# Redesigning a nanobody against a RidA family protein

The target is a RidA family protein from the Terrabacteria group.

Target sequence: MGTRSGDYVYVAGMRGIDPATNELADGDLERVRQSFLNMQTIAESEGATLQDAVRLVVYVTDMDAHRPLVNEVQEELWDGAMYPPRSIIEVAGLNDEDIVEVEGTFYAPAEGSS

Starting nanobody, numbered sequentially rather than by an antibody scheme: QVQLVESGGGLVQPGGSLRLSCAASGSSISDYKMGWYRQAPGEQRESVASMYISGMTKYADSVKGRFTISRDNAKNTVALQMNSLKPEDTAVYYCHARDISYDDRPDYWGQGTQVTVSS

Predicted complex (target, then binder):
Amino acid sequence: MGTRSGDYVYVAGMRGIDPATNELADGDLERVRQSFLNMQTIAESEGATLQDAVRLVVYVTDMDAHRPLVNEVQEELWDGAMYPPRSIIEVAGLNDEDIVEVEGTFYAPAEGSS
Amino acid sequence: QVQLVESGGGLVQPGGSLRLSCAASGSSISDYKMGWYRQAPGEQRESVASMYISGMTKYADSVKGRFTISRDNAKNTVALQMNSLKPEDTAVYYCHARDISYDDRPDYWGQGTQVTVSS
């Protein structure tokens, strides 16, 4: 989920669980896309978009196989906008033998604070 | 680094077809997000079609169903088949490659090829 501190929203690590089925999305690219979409949903609940991200951290279990998929999804979802600073890290494992987890920090000034 | 050269532009009547080709050299296009952009006079350059490394494609709404992007990794070429052309498709069309393998994501552009749709 997410936590607000002042003008910033911190979205906890999101995996590619399809909210309609409550199951991991089928296929590696689709799962990576869903993990970013899940983060986007939390950011949007606080009035931000993905383009408001100021920091991303991405965890993958196979850098060679998964980093290209993360890069493709970011290219798709940022749609030509400027990318935030990112760390992408290979880890020994993720929950339920998952392949990807994303977390982000978003600039999302509270209503009336701009 | 990749160099891109477009060909296949020209003058065509409304309803006609053209096939643009983009020859790449210096690197394999299999490592790049490939695409076609266009720019009409006085307008911003806009994405027309993209092909991601995975083979996923994305099209501008104005061209869906009429344009098809394809690539031939063996010939190191990308093509844009343009059918049912309309006067509003008139523009300079650019081949585009973006290296999305690393964070700096450099863009590479061809010189452009003019497409004119007029009776």

Every structure and effect on binding described here comes from computation, not experiment.

## Round 1: R98->I

The nanobody's R98, in the CDR3 loop, rests against target E75 and forms a salt bridge with it. Can the R98->I variant out-bind its parent, the starting design?

Result: No, it is predicted to fall short. The variant cannot be placed reliably on the target, but the likely cost is the charge pair, which isoleucine cannot make.

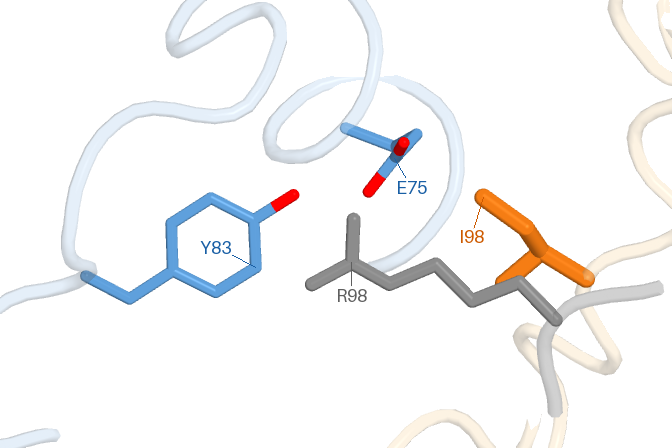
R98->I near target E75 and Y83, with the old side chain gray, the new one orange and target residues blue. Dashes in these pictures mark polar contacts in a single prediction; the description keeps to bonds found in a majority of the models.

## Round 2: R98->S + R105->Y

Like R98, the nanobody's R105 pairs with target E75. It also touches and hydrogen-bonds to target N71 and Y83, close to the positive R86. Does R98->S + R105->Y bind more tightly than the parent?

Result: No; predicted binding is far weaker. No dependable complex emerges. Removing two partners for E75 plausibly explains the drop, though neither substitution's share is clear.

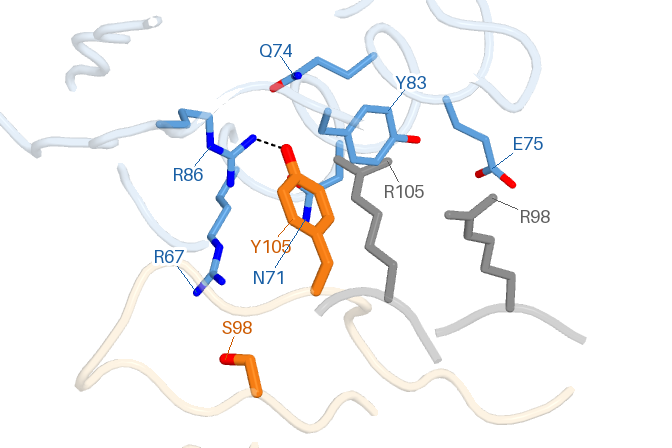
R98->S + R105->Y with target N71, E75, Y83 and R86.

## Round 3: Y52->F

In CDR2, Y52 lies against three glutamates of a target helix: E72, E75 and E76. Does Y52->F undermine what the parent already does well?

Result: No, it builds on it in the prediction and becomes the new parent. Phenylalanine touches the same glutamates, so the contacts do not explain the gain. Perhaps the tyrosine hydroxyl gives up water on binding without finding a good partner.

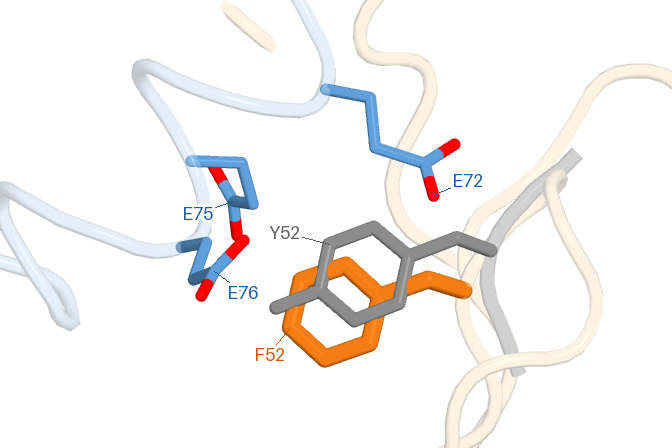
Y52->F beside target E72, E75 and E76.

## Round 4: D103->Q

The parent's D103, in CDR3, forms salt bridges with target R67 and R86. Can the neutral D103->Q variant out-bind the parent?

Result: No, the prediction is a tie, and aspartate stays. Glutamine makes no lasting contact, suggesting that these bridges add little net benefit.

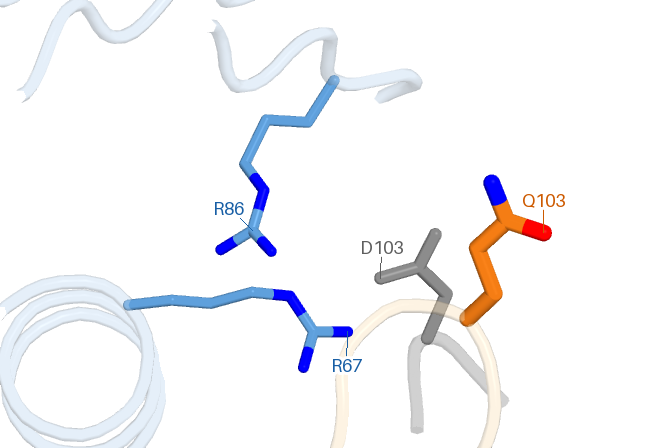
D103->Q near target R67 and R86.

## Round 5: R98->D + R105->Y

Both CDR3 arginines pair with target E75, and R105 also contacts target Y83 and the N71 backbone. Does R98->D + R105->Y tighten binding?

Result: No; computed binding is much weaker, with no trustworthy placement. Both salt bridges become impossible, and the new aspartate probably repels E75, although the two effects cannot be separated.

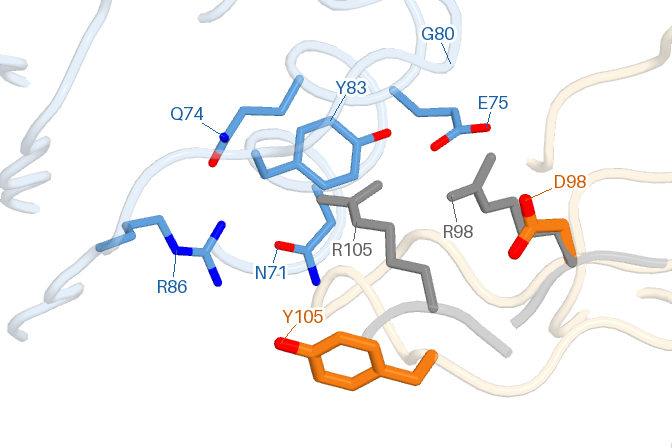
R98->D + R105->Y laid onto the parent's pose, with target N71, E75, Y83 and R86.

## Round 6: K33->L + I53->T

K33 in CDR1 leans on target E75 and pairs with its charge, while I53 in CDR2 hydrogen-bonds to target E72 through its backbone. Does K33->L + I53->T undermine the parent?

Result: Yes, it is predicted to undermine it badly. The binding geometry becomes uncertain. Losing the lysine's charge is a reasonable suspect, but threonine may contribute too.

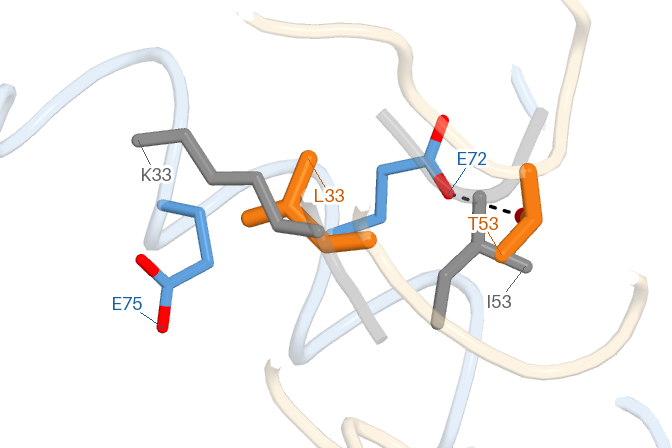
K33->L + I53->T beside target E72 and E75.

## Round 7: I53->P

The nanobody's I53 offers target E72 a backbone hydrogen bond, which proline has no amide hydrogen to donate. Can I53->P out-bind the parent?

Result: Yes, it is predicted to, and the substitution is carried forward. Proline loses the bond and only grazes E72, so contacts do not account for the improvement. Its rigid ring may hold CDR2 in a useful shape.

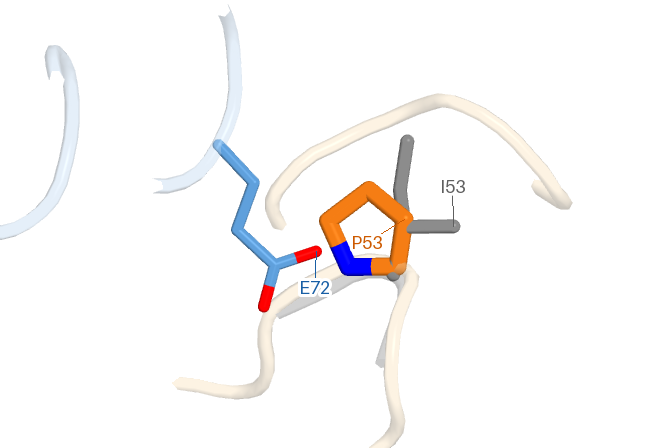
I53->P next to target E72.

## Round 8: R105->H

The parent's R105 pairs with target E75, hydrogen-bonds to Y83 and the N71 backbone, and rests on Y83 near R86. Does R105->H bind the target more tightly?

Result: No; modelled binding is weaker. Histidine keeps only the packing against Y83. Shorter and mostly neutral, it probably loses more in polar contacts than it gains by easing repulsion from R86.

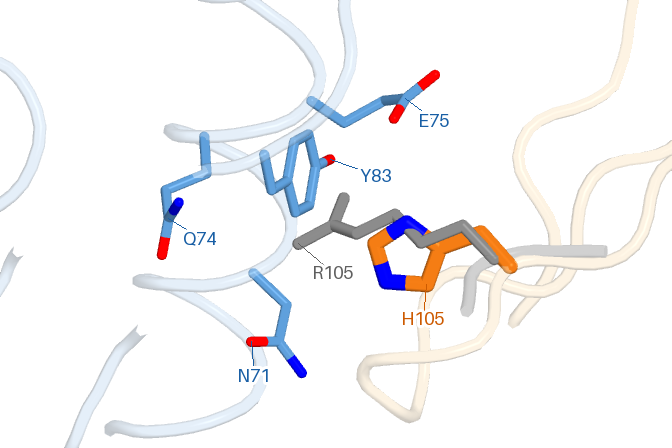
R105->H among target N71, Q74, E75 and Y83.

## Round 9: Y102->G

Y102 sits in CDR3 without any consistent contact with the target. Does removing its side chain through Y102->G undermine the parent?

Result: No, it keeps pace in the prediction, and the parent is unchanged. Glycine brushes target R67, and the nanobody's S101 gains a backbone hydrogen bond to target N71. The ring appears dispensable.

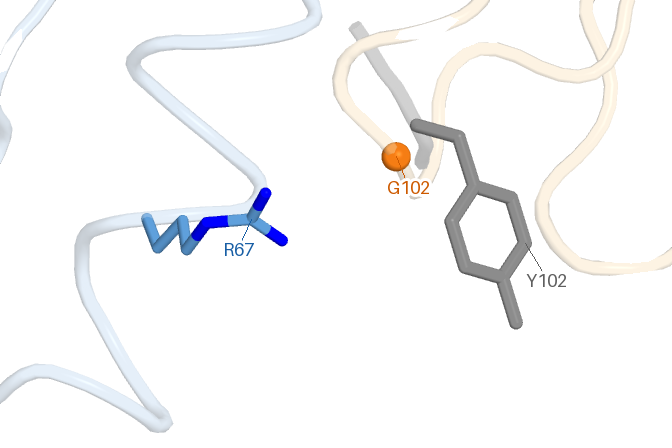
Y102->G near target R67.

## Round 10: I100->L + Y102->G

In CDR3, I100 lies against target E72 and E75 and bonds to N71 through its backbone, while Y102 has no regular partner. Can I100->L + Y102->G out-bind the parent?

Result: Yes, the computation says it can, and both substitutions join the parent. Leucine keeps isoleucine's contacts and also nestles against target N71, to which G102 now makes a backbone hydrogen bond. The nanobody's P53 settles onto target E72, and its R105 trades bonds to target E75 and the N71 backbone for a hydrogen bond to Q74.

Since Y102->G alone ties, leucine's different branching probably improves the fit, possibly helped by glycine's flexibility.

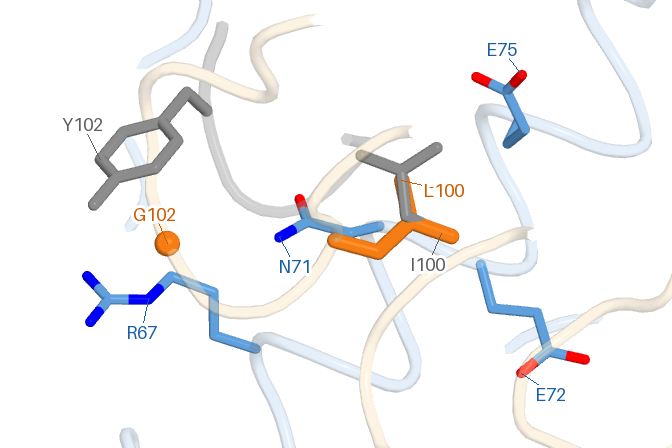
I100->L + Y102->G with target R67, N71, E72 and E75.

## Round 11: G102->H

The parent's G102 meets target N71 through a backbone hydrogen bond. Does G102->H bind more tightly?

Result: No; binding is expected to weaken. The bond survives, and the nanobody's D103 gains packing against target R67, so the contacts offer no clear cause. With L100 in place, the loop may favor a shape that glycine adopts more easily.

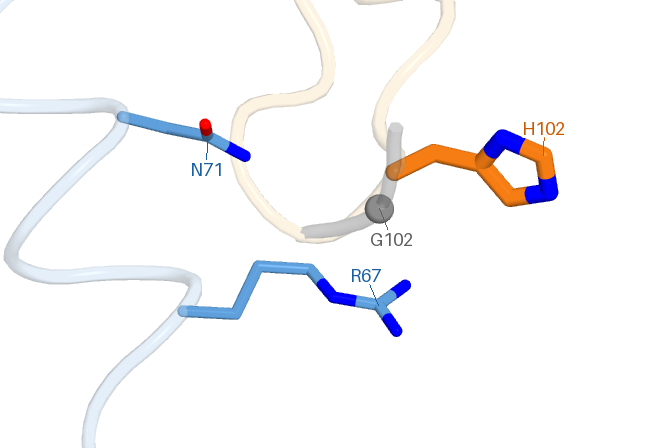
G102->H beside target R67 and N71.

## Round 12: P53->R

The nanobody's P53 now rests against the acidic target residue E72. Does P53->R undermine what the parent does well?

Result: Yes, severely, according to the prediction. Arginine only skims target P68 and E72 and forms no salt bridge. It probably sacrifices proline's compact fit and rigidity for a charge that finds no partner.

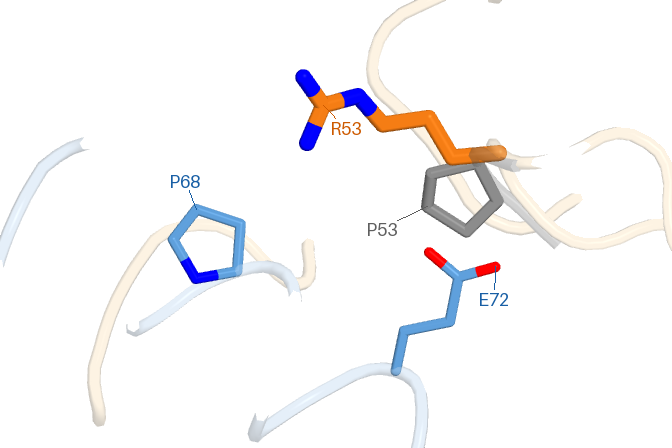
P53->R near target P68 and E72.

## Round 13: K58->V + G102->W

K58 in CDR2 pairs with D79 in a target loop and hydrogen-bonds to the target's E76 backbone. G102 bonds to target N71. Can K58->V + G102->W out-bind the parent?

Result: No, its predicted binding falls short. Valine loses both lysine contacts, while tryptophan keeps the backbone bond and leans on target R67. The nanobody's L100 also stops packing against target N71, and its R105 releases target Q74. Either the lost charge or the added bulk could be responsible.

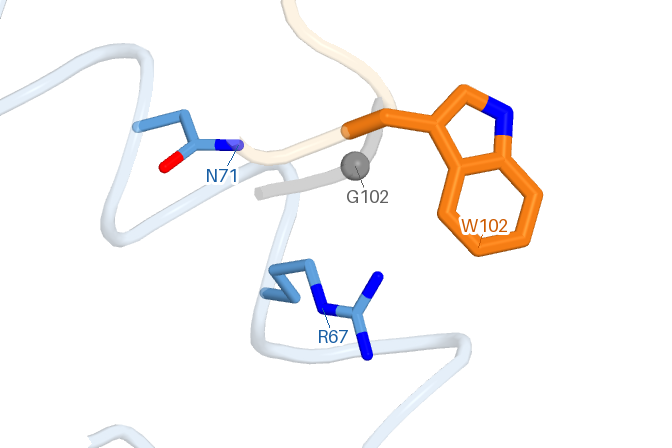
G102->W beside target R67 and N71.

## Round 14: F52->K

The nanobody's F52 spans target E72, E75 and E76. Does F52->K, which puts a positive charge beside them, bind more tightly?

Result: No; predicted binding is far weaker. Lysine touches the same glutamates without forming a salt bridge, and the nanobody's K58 loses its bond to the target's E76 backbone. This spot seems to reward a broad, nonpolar ring lying on the glutamates' carbon stems.

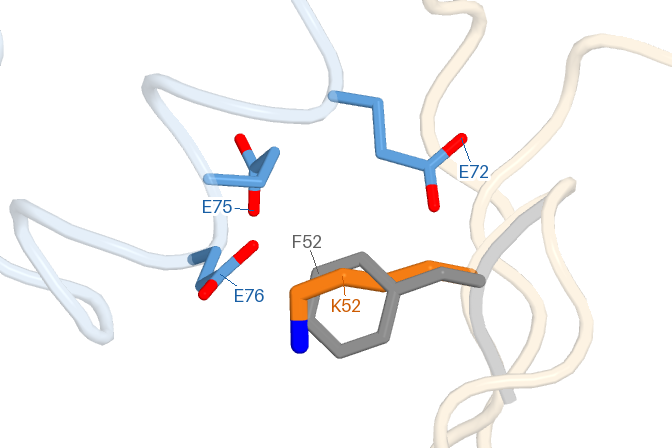
F52->K with target E72, E75 and E76.

## Round 15: S54->T + S101->D

S54 in CDR2 hydrogen-bonds to target E72 through both backbone and side chain. S101 in CDR3 bonds to target R67 through its backbone. Does S54->T + S101->D undermine the parent?

Result: Yes, the computed loss is large. Both positions keep their bonds, threonine adds contact with target L29, and aspartate pairs with R67. R105 even regains its links to target E75 and the N71 backbone.

However, the nanobody's K58, G102 and D103 lose their bonds to target E76, N71 and R86, respectively. The new contacts may pull the loops out of position, though neither substitution can be singled out.

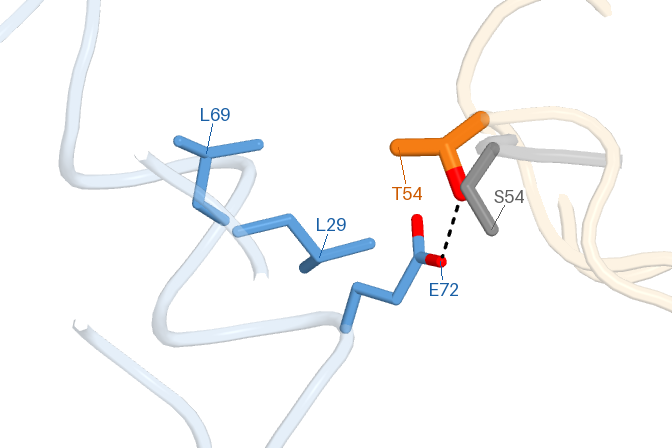
S54->T among target L29, L69 and E72.

## Round 16: L100->K

The parent's L100 fits against target N71, E72 and E75, with a backbone bond to N71. Can L100->K out-bind the parent?

Result: No, it is predicted to fall far short. No reliable bound arrangement is found. As at position 52, nonpolar fit probably matters more here than matching the nearby charge.

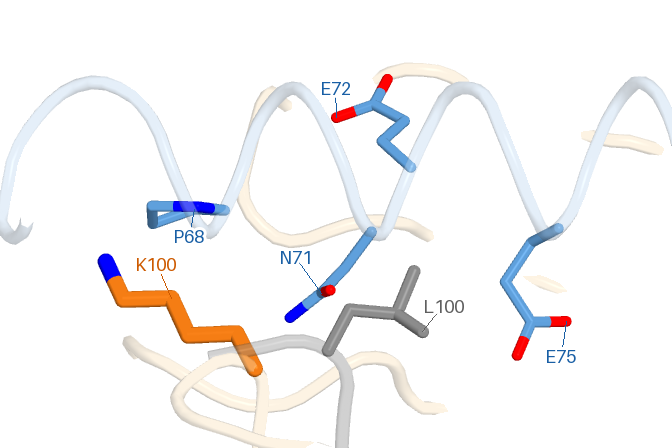
L100->K near target P68, N71, E72 and E75.

## Round 17: F52->I + S101->T

The nanobody's F52 covers target E72, E75 and E76, and its S101 backbone bonds to target R67. Does F52->I + S101->T bind more tightly?

Result: No; modelled binding is weaker. Threonine preserves the backbone bond, but isoleucine reaches only E72. Elsewhere, K58 gains packing with target D79, R98 loses packing with target E75, and R105 loses its bond to target Q74. Reduced coverage at position 52 is a plausible cause, though it is not tested alone.

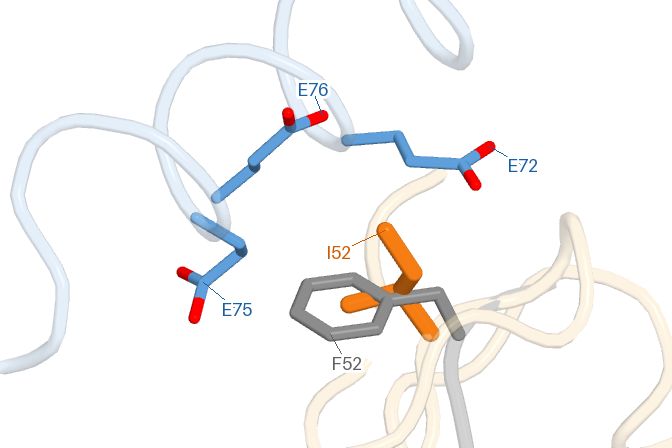
F52->I beside target E72, E75 and E76.

## Round 18: K58->F + L100->Q

The parent's K58 holds target D79 and the E76 backbone, while its L100 sits against target N71, E72 and E75. Does K58->F + L100->Q undermine this arrangement?

Result: Yes, predicted binding drops sharply. Phenylalanine finds no stable partner. Glutamine keeps the N71 contacts and hydrogen-bonds to E75, but no longer packs against either glutamate. The nanobody's F52, P53 and R105 also lose contacts with target E76, E72 and Q74, respectively. Together, the substitutions appear to loosen both loops.

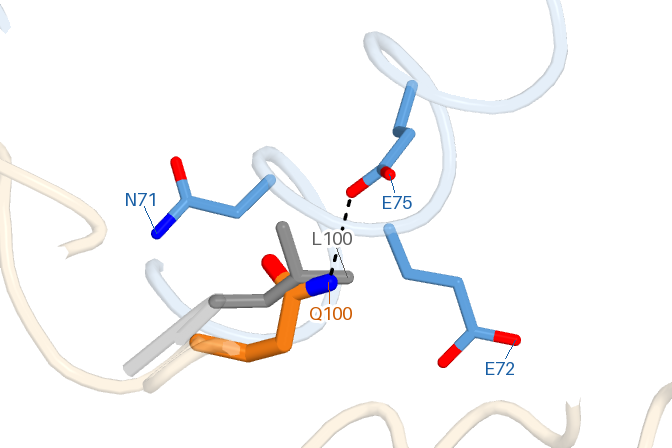
L100->Q with target N71, E72 and E75.

## Round 19: D103->E

The nanobody's D103 bridges target R67 and R86. Can D103->E, with the same charge on a longer side chain, out-bind the parent?

Result: No, the two tie in the prediction, so the parent stays. Glutamate keeps both salt bridges. Together with the earlier glutamine tie, this suggests a tolerant position.

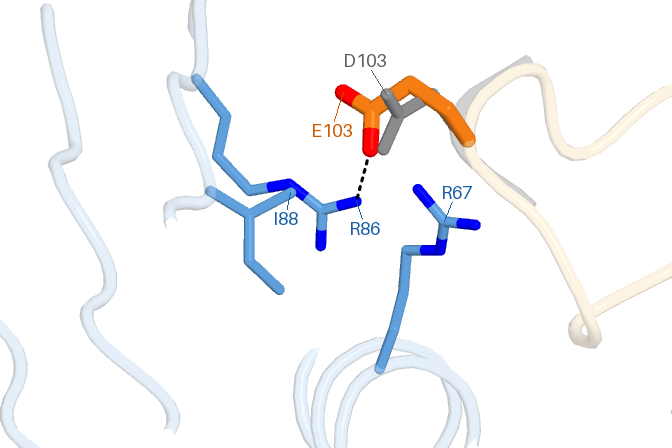
D103->E near target R67, R86 and I88.

## The final design

The best design carries Y52->F + I53->P + I100->L + Y102->G. It is predicted to bind far better than the starting nanobody, and its interface is modelled with confidence.

Final sequence: QVQLVESGGGLVQPGGSLRLSCAASGSSISDYKMGWYRQAPGEQRESVASMFPSGMTKYADSVKGRFTISRDNAKNTVALQMNSLKPEDTAVYYCHARDLSGDDRPDYWGQGTQVTVSS

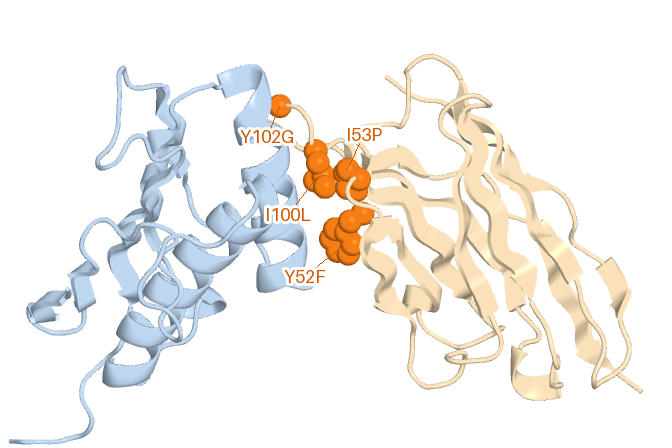
The final complex, with the target pale blue, the nanobody pale orange and the changed side chains as orange spheres.

## What this target wants from a binder

The predictions favor nonpolar side chains lying against the target helix that carries N71, E72, E75 and E76. The best tested choices are phenylalanine at nanobody position 52, proline at 53 and leucine at 100, accompanied by glycine at 102. M56, never varied, adds contact with target E76.

Around that core, the predictions favor keeping the nanobody's existing positive residues: K33 and R98 for target E75, K58 for target D79, and R105 for target N71, Q74 and Y83. The evidence is firmest for the arginines, since the lysines are only changed alongside other residues. Hydrogen bonds from S54 to target E72, and from the S101 and G102 backbones to target R67 and N71, round out the interface, while position 103 tolerates glutamate or glutamine.

What to avoid is adding positive charge just because the surface is acidic: lysine at 52 or 100 and arginine at 53 all bring large predicted losses. Adding bulk back at 102 once L100 is present is also disfavored, as is changing the serines at 54 and 101 together to threonine and aspartate. The best predicted binder puts charge where it can reach a partner and a close nonpolar fit where it lies against the helix.